The target is a DUF2521 family protein from Sporolactobacillus.

Target sequence: MGIVMDFQERQRHKQLDFERRALQDLSFEKIEKAIHRSFDLFIPAIPSGGGIALEMCAEYALEAFLLGSSMSRFGFYGENRETAYERCEASFARLLDDFCDFWQFWMPEDTRLSDLRQSCERYLREWWTDGFETSLKRWKLKLR

Starting nanobody (VHH), numbered sequentially along the chain: EVQLVESGGGLVQAGGSLRLSCVASGITLRNGYNAWYRQPPGNERDWVATIGRRRSFYADSVKGRFTVSRDNAKNTLYLQMNSLEPEDTATYYCWDKDARIWGQGTLVTVSS

Computed backbone of the complex, before any changes:
């Protein structure tokens, strides 16, 4: 049990690392568009230099994408997307809390944090959905 | 009186290490947003690192070399700086977001 689980866990971790780099390298235009869709009211508070917002948003996009991808097997076995989402709701909430912490540092004191949280949630949910649907297509193609 | 006091700066050779401290009085750092900034000679103040409620964030130029931390018992913010480079030469300031205050700064000089 332990050695087999450890090997499978290490292989999964390596695959996720490759996927993180590939998404980051190939999808920056898509991520920039998503940033503007969700954070246009908040972007002026972030310094224009340094690229920290793009880098962190890309990391969280990948994490949300991978979380959605991990739920795709339930979609393959017949669950709709919302039911599958409910299975990882706690994990998604933790990711959302972490992402909100990043944005809060830059925000003025009078920022409505509920609006910020909604923008963070919309952004992460888009990537979750993309990961779920992309991986579901892969499941379906694999079995034909 | 609310105050942040930095210390631990000095002269160090490239490749060396320093640990900066920032002692807070009149406020509690626990669970707040605290940051380190630096001002290189003749330049604007640049963000270095932030410690928030759950995670720390770093500027690209210092990732993997610098670590921000907080000791709640001592009400102190730290910046561990490793593998220092001449480009790290600056006056380093700590900052508390909730109180909107800066420390007086501590000078770090990294020689070639």
């Amino acid at each position: 049990m332990g050695i087999v689980m450890d090997f499978q866990e290490r292989q999964r971790h390596k695959q996720l690392d490759f996927e993180r780099r590939a998404l980051q390298d190939l999808s920056f235009e898509k991520i920039e568009k998503a940033i503007h869709r969700s954070f246009d009211l908040f972007i002026p508070a972030i310094p224009s230099g340094g690229g920290i917002a793009l880098e962190m948003c890309a990391e969280y996009a990948l994490e949300a994408f991978l979380l959605g991808s991990s739920m795709s097997r339930f979609g393959f076995y017949g669950e709709n997307r919302e039911t599958a989402y409910e299975r990882c709701e706690a994990s998604f909430a933790r990711l959302l809390d972490d992402f909100c912490d990043f944005w809060q540092f830059w925000m003025p004191e009078d920022t409505r944090l509920s609006d910020l949280r909604q923008s963070c949630e919309r952004y992460l949910r888009e990537w979750w959905t993309d990961g779920f649907e992309t991986s579901l297509k892969r499941w379906k193609l694999k079995l034909r | 009186e609310v105050q942040l006091v930095e210390s631990g700066g000095g002269l160090v050779q490239a490749g060396g290490s320093l640990r900066l401290s920032c002692v807070a009085s009149g406020i509690t750092l626990r669970n707040g947003y605290n940051a380190w900034y630096r001002q290189p000679p003749g330049n604007e103040r640049d963000w270095v690192a932030t410690i928030g409620r759950r995670r720390s964030f770093y500027a690209d130029s210092v990732k993997g070399r610098f670590t921000v931390s907080r000791d709640n018992a001592k009400n102190t913010l730290y910046l561990q700086m490793n593998s220092l480079e001449p480009e790290d030469t600056a006056t380093y300031y700590c900052w508390d977001k909730d109180a909107r205050i800066w420390g007086q700064g501590t000078l770090v000089t990294v020689s070639s």

All structures and outcomes here come from computation, and none has been measured experimentally.

## Mutant 1: F57L + Y58K

If you make F57L + Y58K in the starting binder, predicted binding to the target goes down. The binder's CDR2 residue Phe57 originally rests against the target's Met56, Asp101 and Phe102, while its neighbor Tyr58 only grazes the target's Ile52. The mutant cannot be placed reliably, so its new contacts are unknown. Leucine may cover this largely hydrophobic patch less well than an aromatic ring.

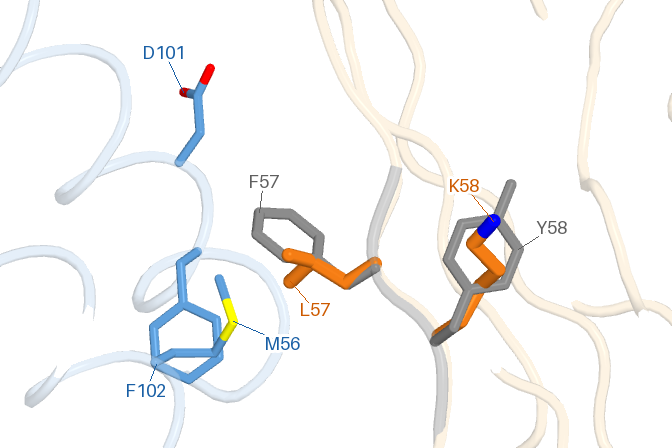
F57L + Y58K overlaid on the earlier pose near the target's Met56, Asp101 and Phe102, with old side chains gray, new ones orange and target residues blue. Here and below, any dashes link polar atoms that lie close in one sampled model; only those that persist from model to model count as bonds in the text.

## Mutant 2: F57L + Y58G

Variant F57L + Y58G is predicted to be affinity-lowering. Again no dependable binding mode emerges. Getting the same result with either lysine or glycine at binder position 58 casts suspicion on the shared F57L, although both mutants also lose Tyr58.

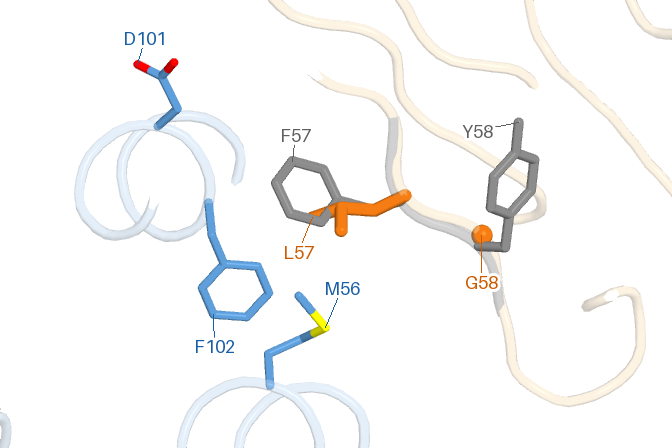
F57L + Y58G overlaid on the earlier pose, with the target's Met56, Asp101 and Phe102.

## Mutant 3: Y33N + K97S

The predicted affinity class for Y33N + K97S is severely compromised. In the binder's CDR1, Tyr33 hydrogen-bonds to the target's Asp101 and Gln104 and lies against both, as well as Phe105. In CDR3, Lys97 touches the same Phe105 and hydrogen-bonds to the target backbone at Phe105 and Met107. The mutant's pose is uncertain, but these shorter polar side chains probably leave Phe105 less covered, and serine is unlikely to reach that backbone.

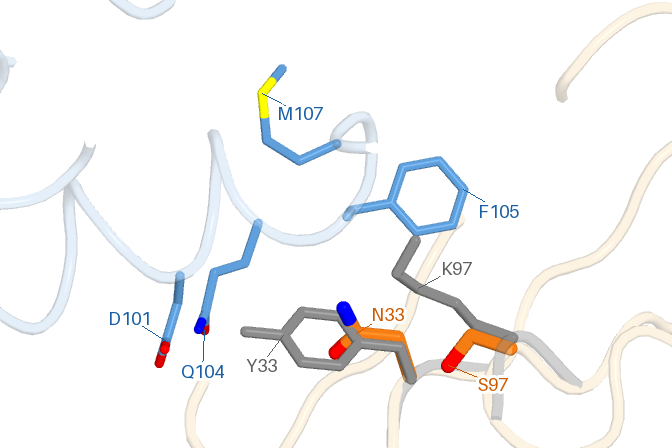
Y33N + K97S superimposed on the earlier pose, beside the target's Asp101, Gln104, Phe105 and Met107.

## Mutant 4: A35Y + T50R

Carrying A35Y + T50R, the binder is predicted to interact with the target far more weakly than the best design so far, still the starting sequence. The binder's Ala35 (CDR1) and Thr50 (CDR2) are small residues that both contact the target's Phe105. No trustworthy complex is obtained with the replacements, whose bulk plausibly fills the space that ring needs.

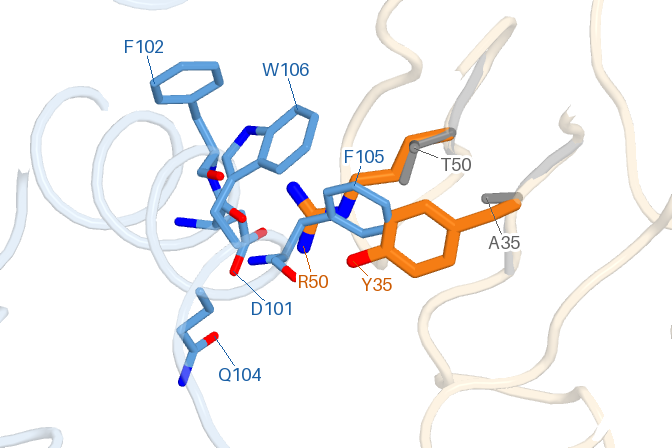
A35Y + T50R overlaid on the earlier pose, with the target's Asp101, Phe102, Gln104, Phe105 and Trp106.

## Mutant 5: R53K + R100K

Make R53K + R100K, and predicted binding rises sharply. In CDR2, the binder's Arg53 forms a salt bridge with the target's Asp101 and a hydrogen bond with Gln104, whereas Lys53 hydrogen-bonds to Asp101 through the backbone. In CDR3, Lys100 preserves the salt bridge from Arg100 to the target's Glu109.

Both replacements retain a positive charge facing acidic residues, but the contacts do not explain so large a gain, and neither can be credited alone. This mutant becomes the best design so far.

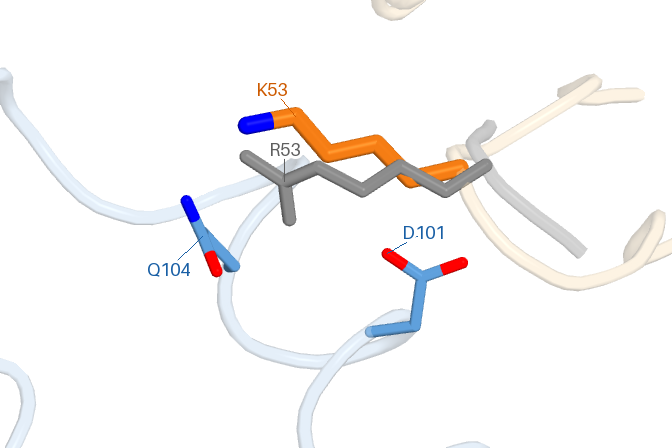
R53K beside the target's Asp101 and Gln104.

## Mutant 6: Y33D + K100R

Variant Y33D + K100R is classed as strongly affinity-lowering in the prediction, and its position on the target is unresolved. Aspartate at binder position 33 removes the ring lying against the target's Asp101, Gln104 and Phe105, and would likely be repelled by Asp101. K100R restores an arginine that pairs with the target's Glu109 in the starting design. Y33D is therefore the likelier cause, though the reversal may also contribute.

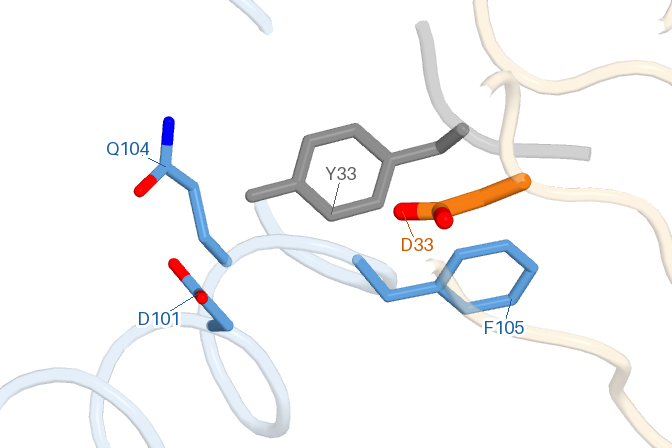
Y33D with the target's Asp101, Gln104 and Phe105.

## Mutant 7: K53L + Y58I

For K53L + Y58I, the computed affinity class is heavily compromised. The binder's Leu53 leans against the target's Asp101 without the backbone hydrogen bond seen with Lys53. Ile58, like the tyrosine it replaces in this design, only brushes the target's Met56. Exchanging a positive charge for a hydrocarbon beside a carboxylate is a plausible cost, although losing Tyr58 could matter too.

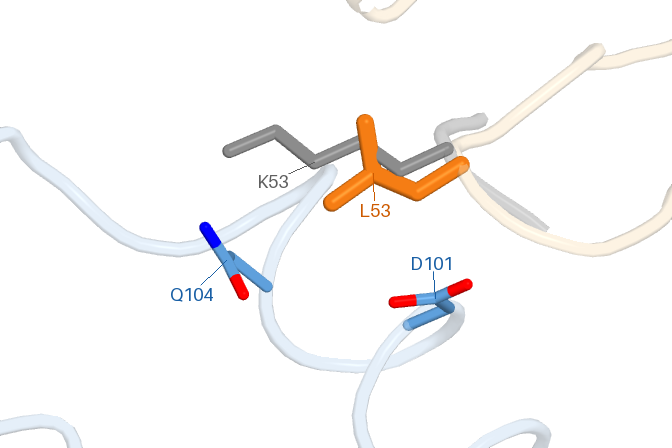
K53L next to the target's Asp101 and Gln104.

## Mutant 8: R55Y + F57G

With R55Y + F57G, the modelled interaction is much weaker than that of the best design so far. The binder's CDR2 residue Arg55 forms a salt bridge with the target's Glu59, hydrogen-bonds to Tyr60 and contacts Asp98. Tyrosine cannot supply its charge, and glycine leaves nothing where the binder's Phe57 meets the target's Met56, Asp101 and Phe102. Either loss could explain why no convincing pose is found.

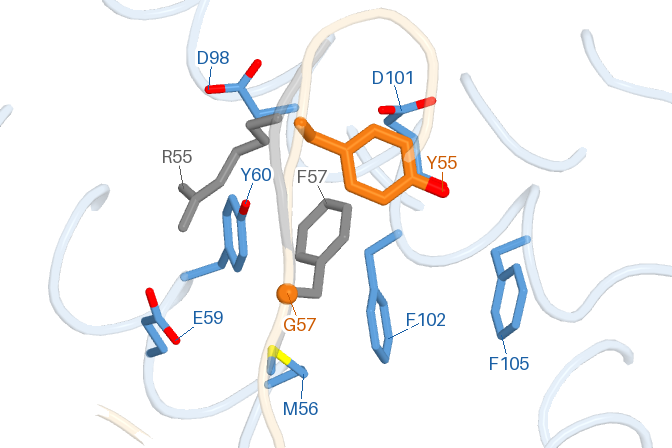
R55Y + F57G overlaid on the earlier pose, among the target's Met56, Glu59, Tyr60, Asp98, Asp101, Phe102 and Phe105.

## Mutant 9: T50I + R54Y

If you introduce T50I + R54Y, predicted binding drops steeply. The binder's Thr50 adjoins the target's Phe105, while Arg54 in CDR2 lies along the target's Asp97 and makes a backbone hydrogen bond with Asp101. The mutant has no reliable placement. Isoleucine may crowd Phe105, and tyrosine removes a positive charge from beside an acidic stretch of target helix.

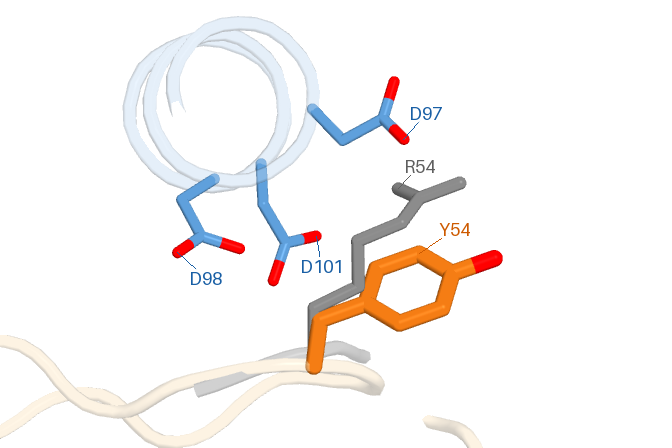
R54Y superimposed on the earlier pose, near the target's Asp97, Asp98 and Asp101.

## Mutant 10: N31G + S56P

Variant N31G + S56P is predicted to be affinity-enhancing. Neither binder position, 31 in CDR1 or 56 in CDR2, contacts the target consistently before or after. Nearby, however, the binder's Arg54 gains contact with the target's Asp98, and Arg55 settles against the target's Tyr60 and forms a salt bridge with Glu63. The binder's Phe57 loses touch with Asp101.

The effect is presumably indirect: glycine permits unusual backbone angles and proline restricts them, so either could reshape a loop and present the arginines better. Both replacements carry forward in the best design so far.

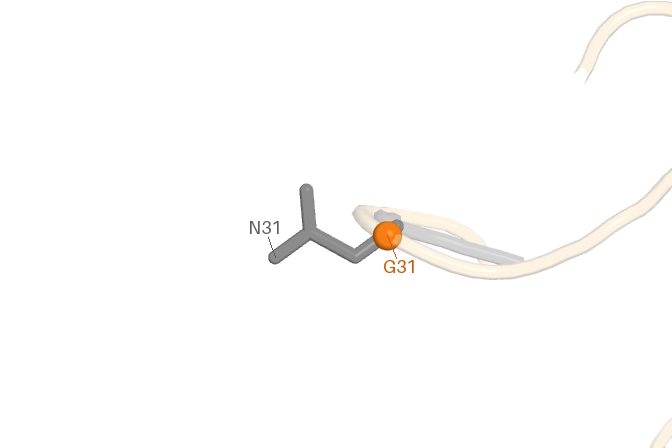
N31G, with no target residue close enough to be drawn.

## Mutant 11: Y33H + N34L

The expected affinity class for Y33H + N34L is essentially unaltered. The binder's His33 keeps the tyrosine's contacts with the target's Asp101, Gln104 and Phe105, still hydrogen-bonds to Asp101, and adds a bond to that residue's backbone. CDR1 position 34 has no persistent target contact as either asparagine or leucine.

Elsewhere, the binder's framework Tyr37 now reaches Phe105, while Lys53 and Arg54 lose their backbone hydrogen bonds with Asp101. Gains and losses may roughly cancel, and the replacements are not kept.

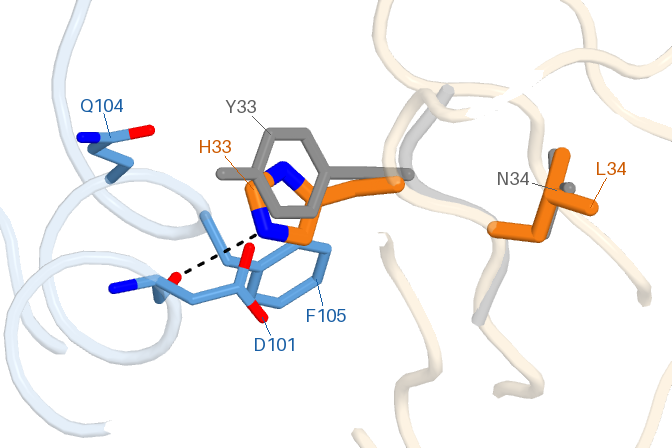
Y33H + N34L with the target's Asp101, Gln104 and Phe105.

## Mutant 12: G52N + R55Y

Carrying G52N + R55Y, the binder forms a predicted interaction far weaker than that of the best design so far. Its CDR2 residue Gly52 only skims the target's Asp101, whereas Asn52 hydrogen-bonds to the target's Tyr60. The binder's Tyr55 lies against the target's Met56, Glu59, Tyr60 and Glu63 and hydrogen-bonds to Glu63, but lacks the arginine's salt bridges to Glu63 and Asp98.

The binder also shifts. Its Lys53 and Arg54 gain salt bridges to the target's Asp101 and Glu63, respectively. Its Tyr33 and Lys53 lose their hydrogen bonds with Asp101, and Tyr33 leaves the target's Gln104. The new contacts apparently cannot make up for the original fit.

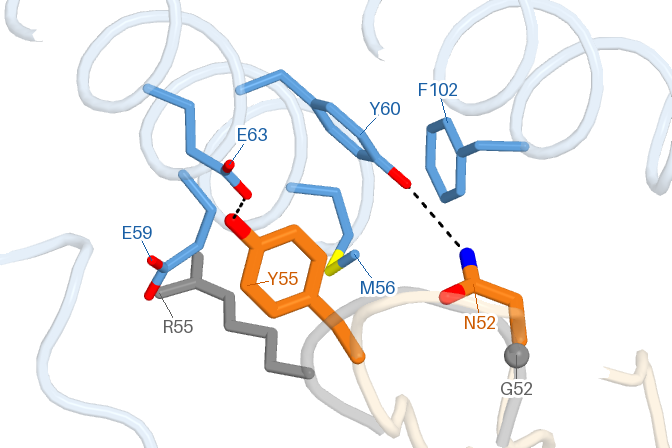
G52N + R55Y with the old binder laid onto the new pose, near the target's Met56, Glu59, Tyr60, Glu63 and Phe102.

## Mutant 13: T50N + R55I

Make T50N + R55I, and computed binding falls a long way. The binding mode is uncertain, but isoleucine cannot reproduce the binder Arg55's salt bridges to the target's Glu63 and Asp98 or its hydrogen bond to Tyr60. Asparagine at binder position 50 also brings a more polar group to the target's Phe105, probably a poor match.

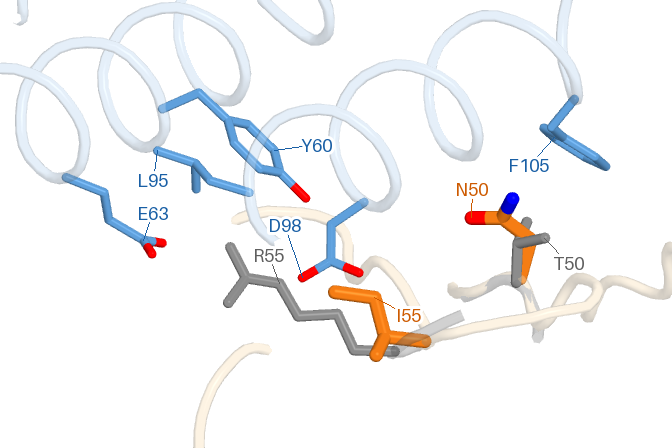
T50N + R55I overlaid on the earlier pose, with the target's Tyr60, Glu63, Leu95, Asp98 and Phe105.

## Mutant 14: A35L + R55A

Variant A35L + R55A is predicted to lower affinity greatly, and yields no credible complex. Alanine strips binder position 55 of the reach and charge it uses to engage the target's Tyr60, Glu63 and Asp98. Leucine at binder position 35 is chemically compatible with the target's Phe105 but may be too large. The two effects cannot be separated.

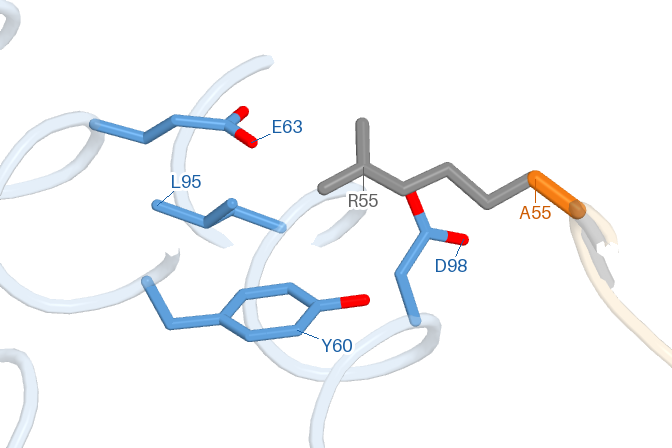
R55A superimposed on the earlier pose, beside the target's Tyr60, Glu63, Leu95 and Asp98.

## Mutant 15: Y33L + N34L

The predicted affinity class for Y33L + N34L is improved. The binder's Leu33 still nestles against the target's Asp101, Gln104 and Phe105, without the tyrosine's hydrogen bond to Asp101. Leu34 makes no lasting target contact. The binder's Tyr37 reaches Phe105, and Lys53 gains a salt bridge to Asp101. Its Arg54 gives up its Asp101 contacts and its close fit against the target's Asp97, and now touches Arg94.

Mutant 11 differs only at position 33, so leucine is favored over histidine there, perhaps because it covers Phe105 while leaving Asp101 free for Lys53. Both replacements are kept.

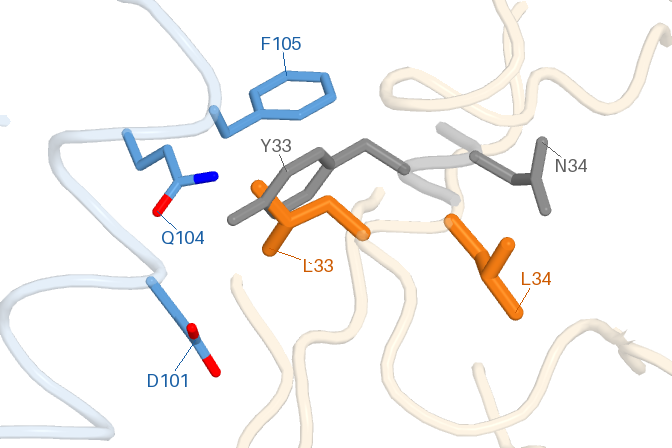
Y33L + N34L beside the target's Asp101, Gln104 and Phe105.

## What the predictions favor

The best design overall is mutant 15, which carries N31G + Y33L + N34L + R53K + S56P + R100K. It has a confidently modelled interface and is predicted to bind far better than the starting nanobody.

Final sequence: EVQLVESGGGLVQAGGSLRLSCVASGITLRGGLLAWYRQPPGNERDWVATIGKRRPFYADSVKGRFTVSRDNAKNTLYLQMNSLEPEDTATYYCWDKDAKIWGQGTLVTVSS

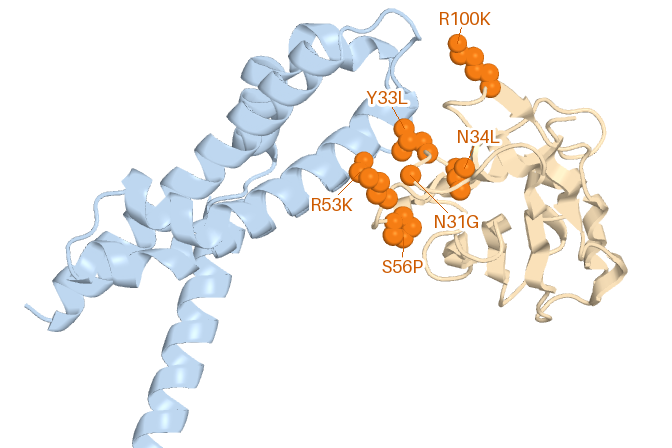
The whole final complex, with the target pale blue, the binder pale orange and side chains that differ from the start as orange spheres.

The predictions favor enclosing the target's Phe105, which projects from a helix. The binder surrounds it with Leu33, Ala35, Tyr37, Trp47, Thr50, Phe57 and Lys97, the last also hydrogen-bonding to the target backbone at Phe105 and Met107. Aromatic side chains cover the adjoining hydrophobic surface: the binder's Trp47 meets the target's Ile52 and Trp106, and Phe57 meets Met56, Phe102 and Trp106.

The target's acidic residues favor long, positively charged partners. Binder Lys53 pairs with target Asp101, Arg54 with Asp97 and Asp98, Arg55 with Glu63 and Asp98, Lys63 with Glu55, and Lys100 with Glu109. Loop replacements that make no contact themselves, such as N31G + S56P, may help arrange these charges.

In the binder, the predictions disfavor enlarging Ala35, replacing Thr50 or Phe57, shortening Lys97, putting asparagine or aspartate at position 33, and removing positive charge from positions 53 to 55. Each of these was tested alongside another replacement, so the individual costs remain inferences.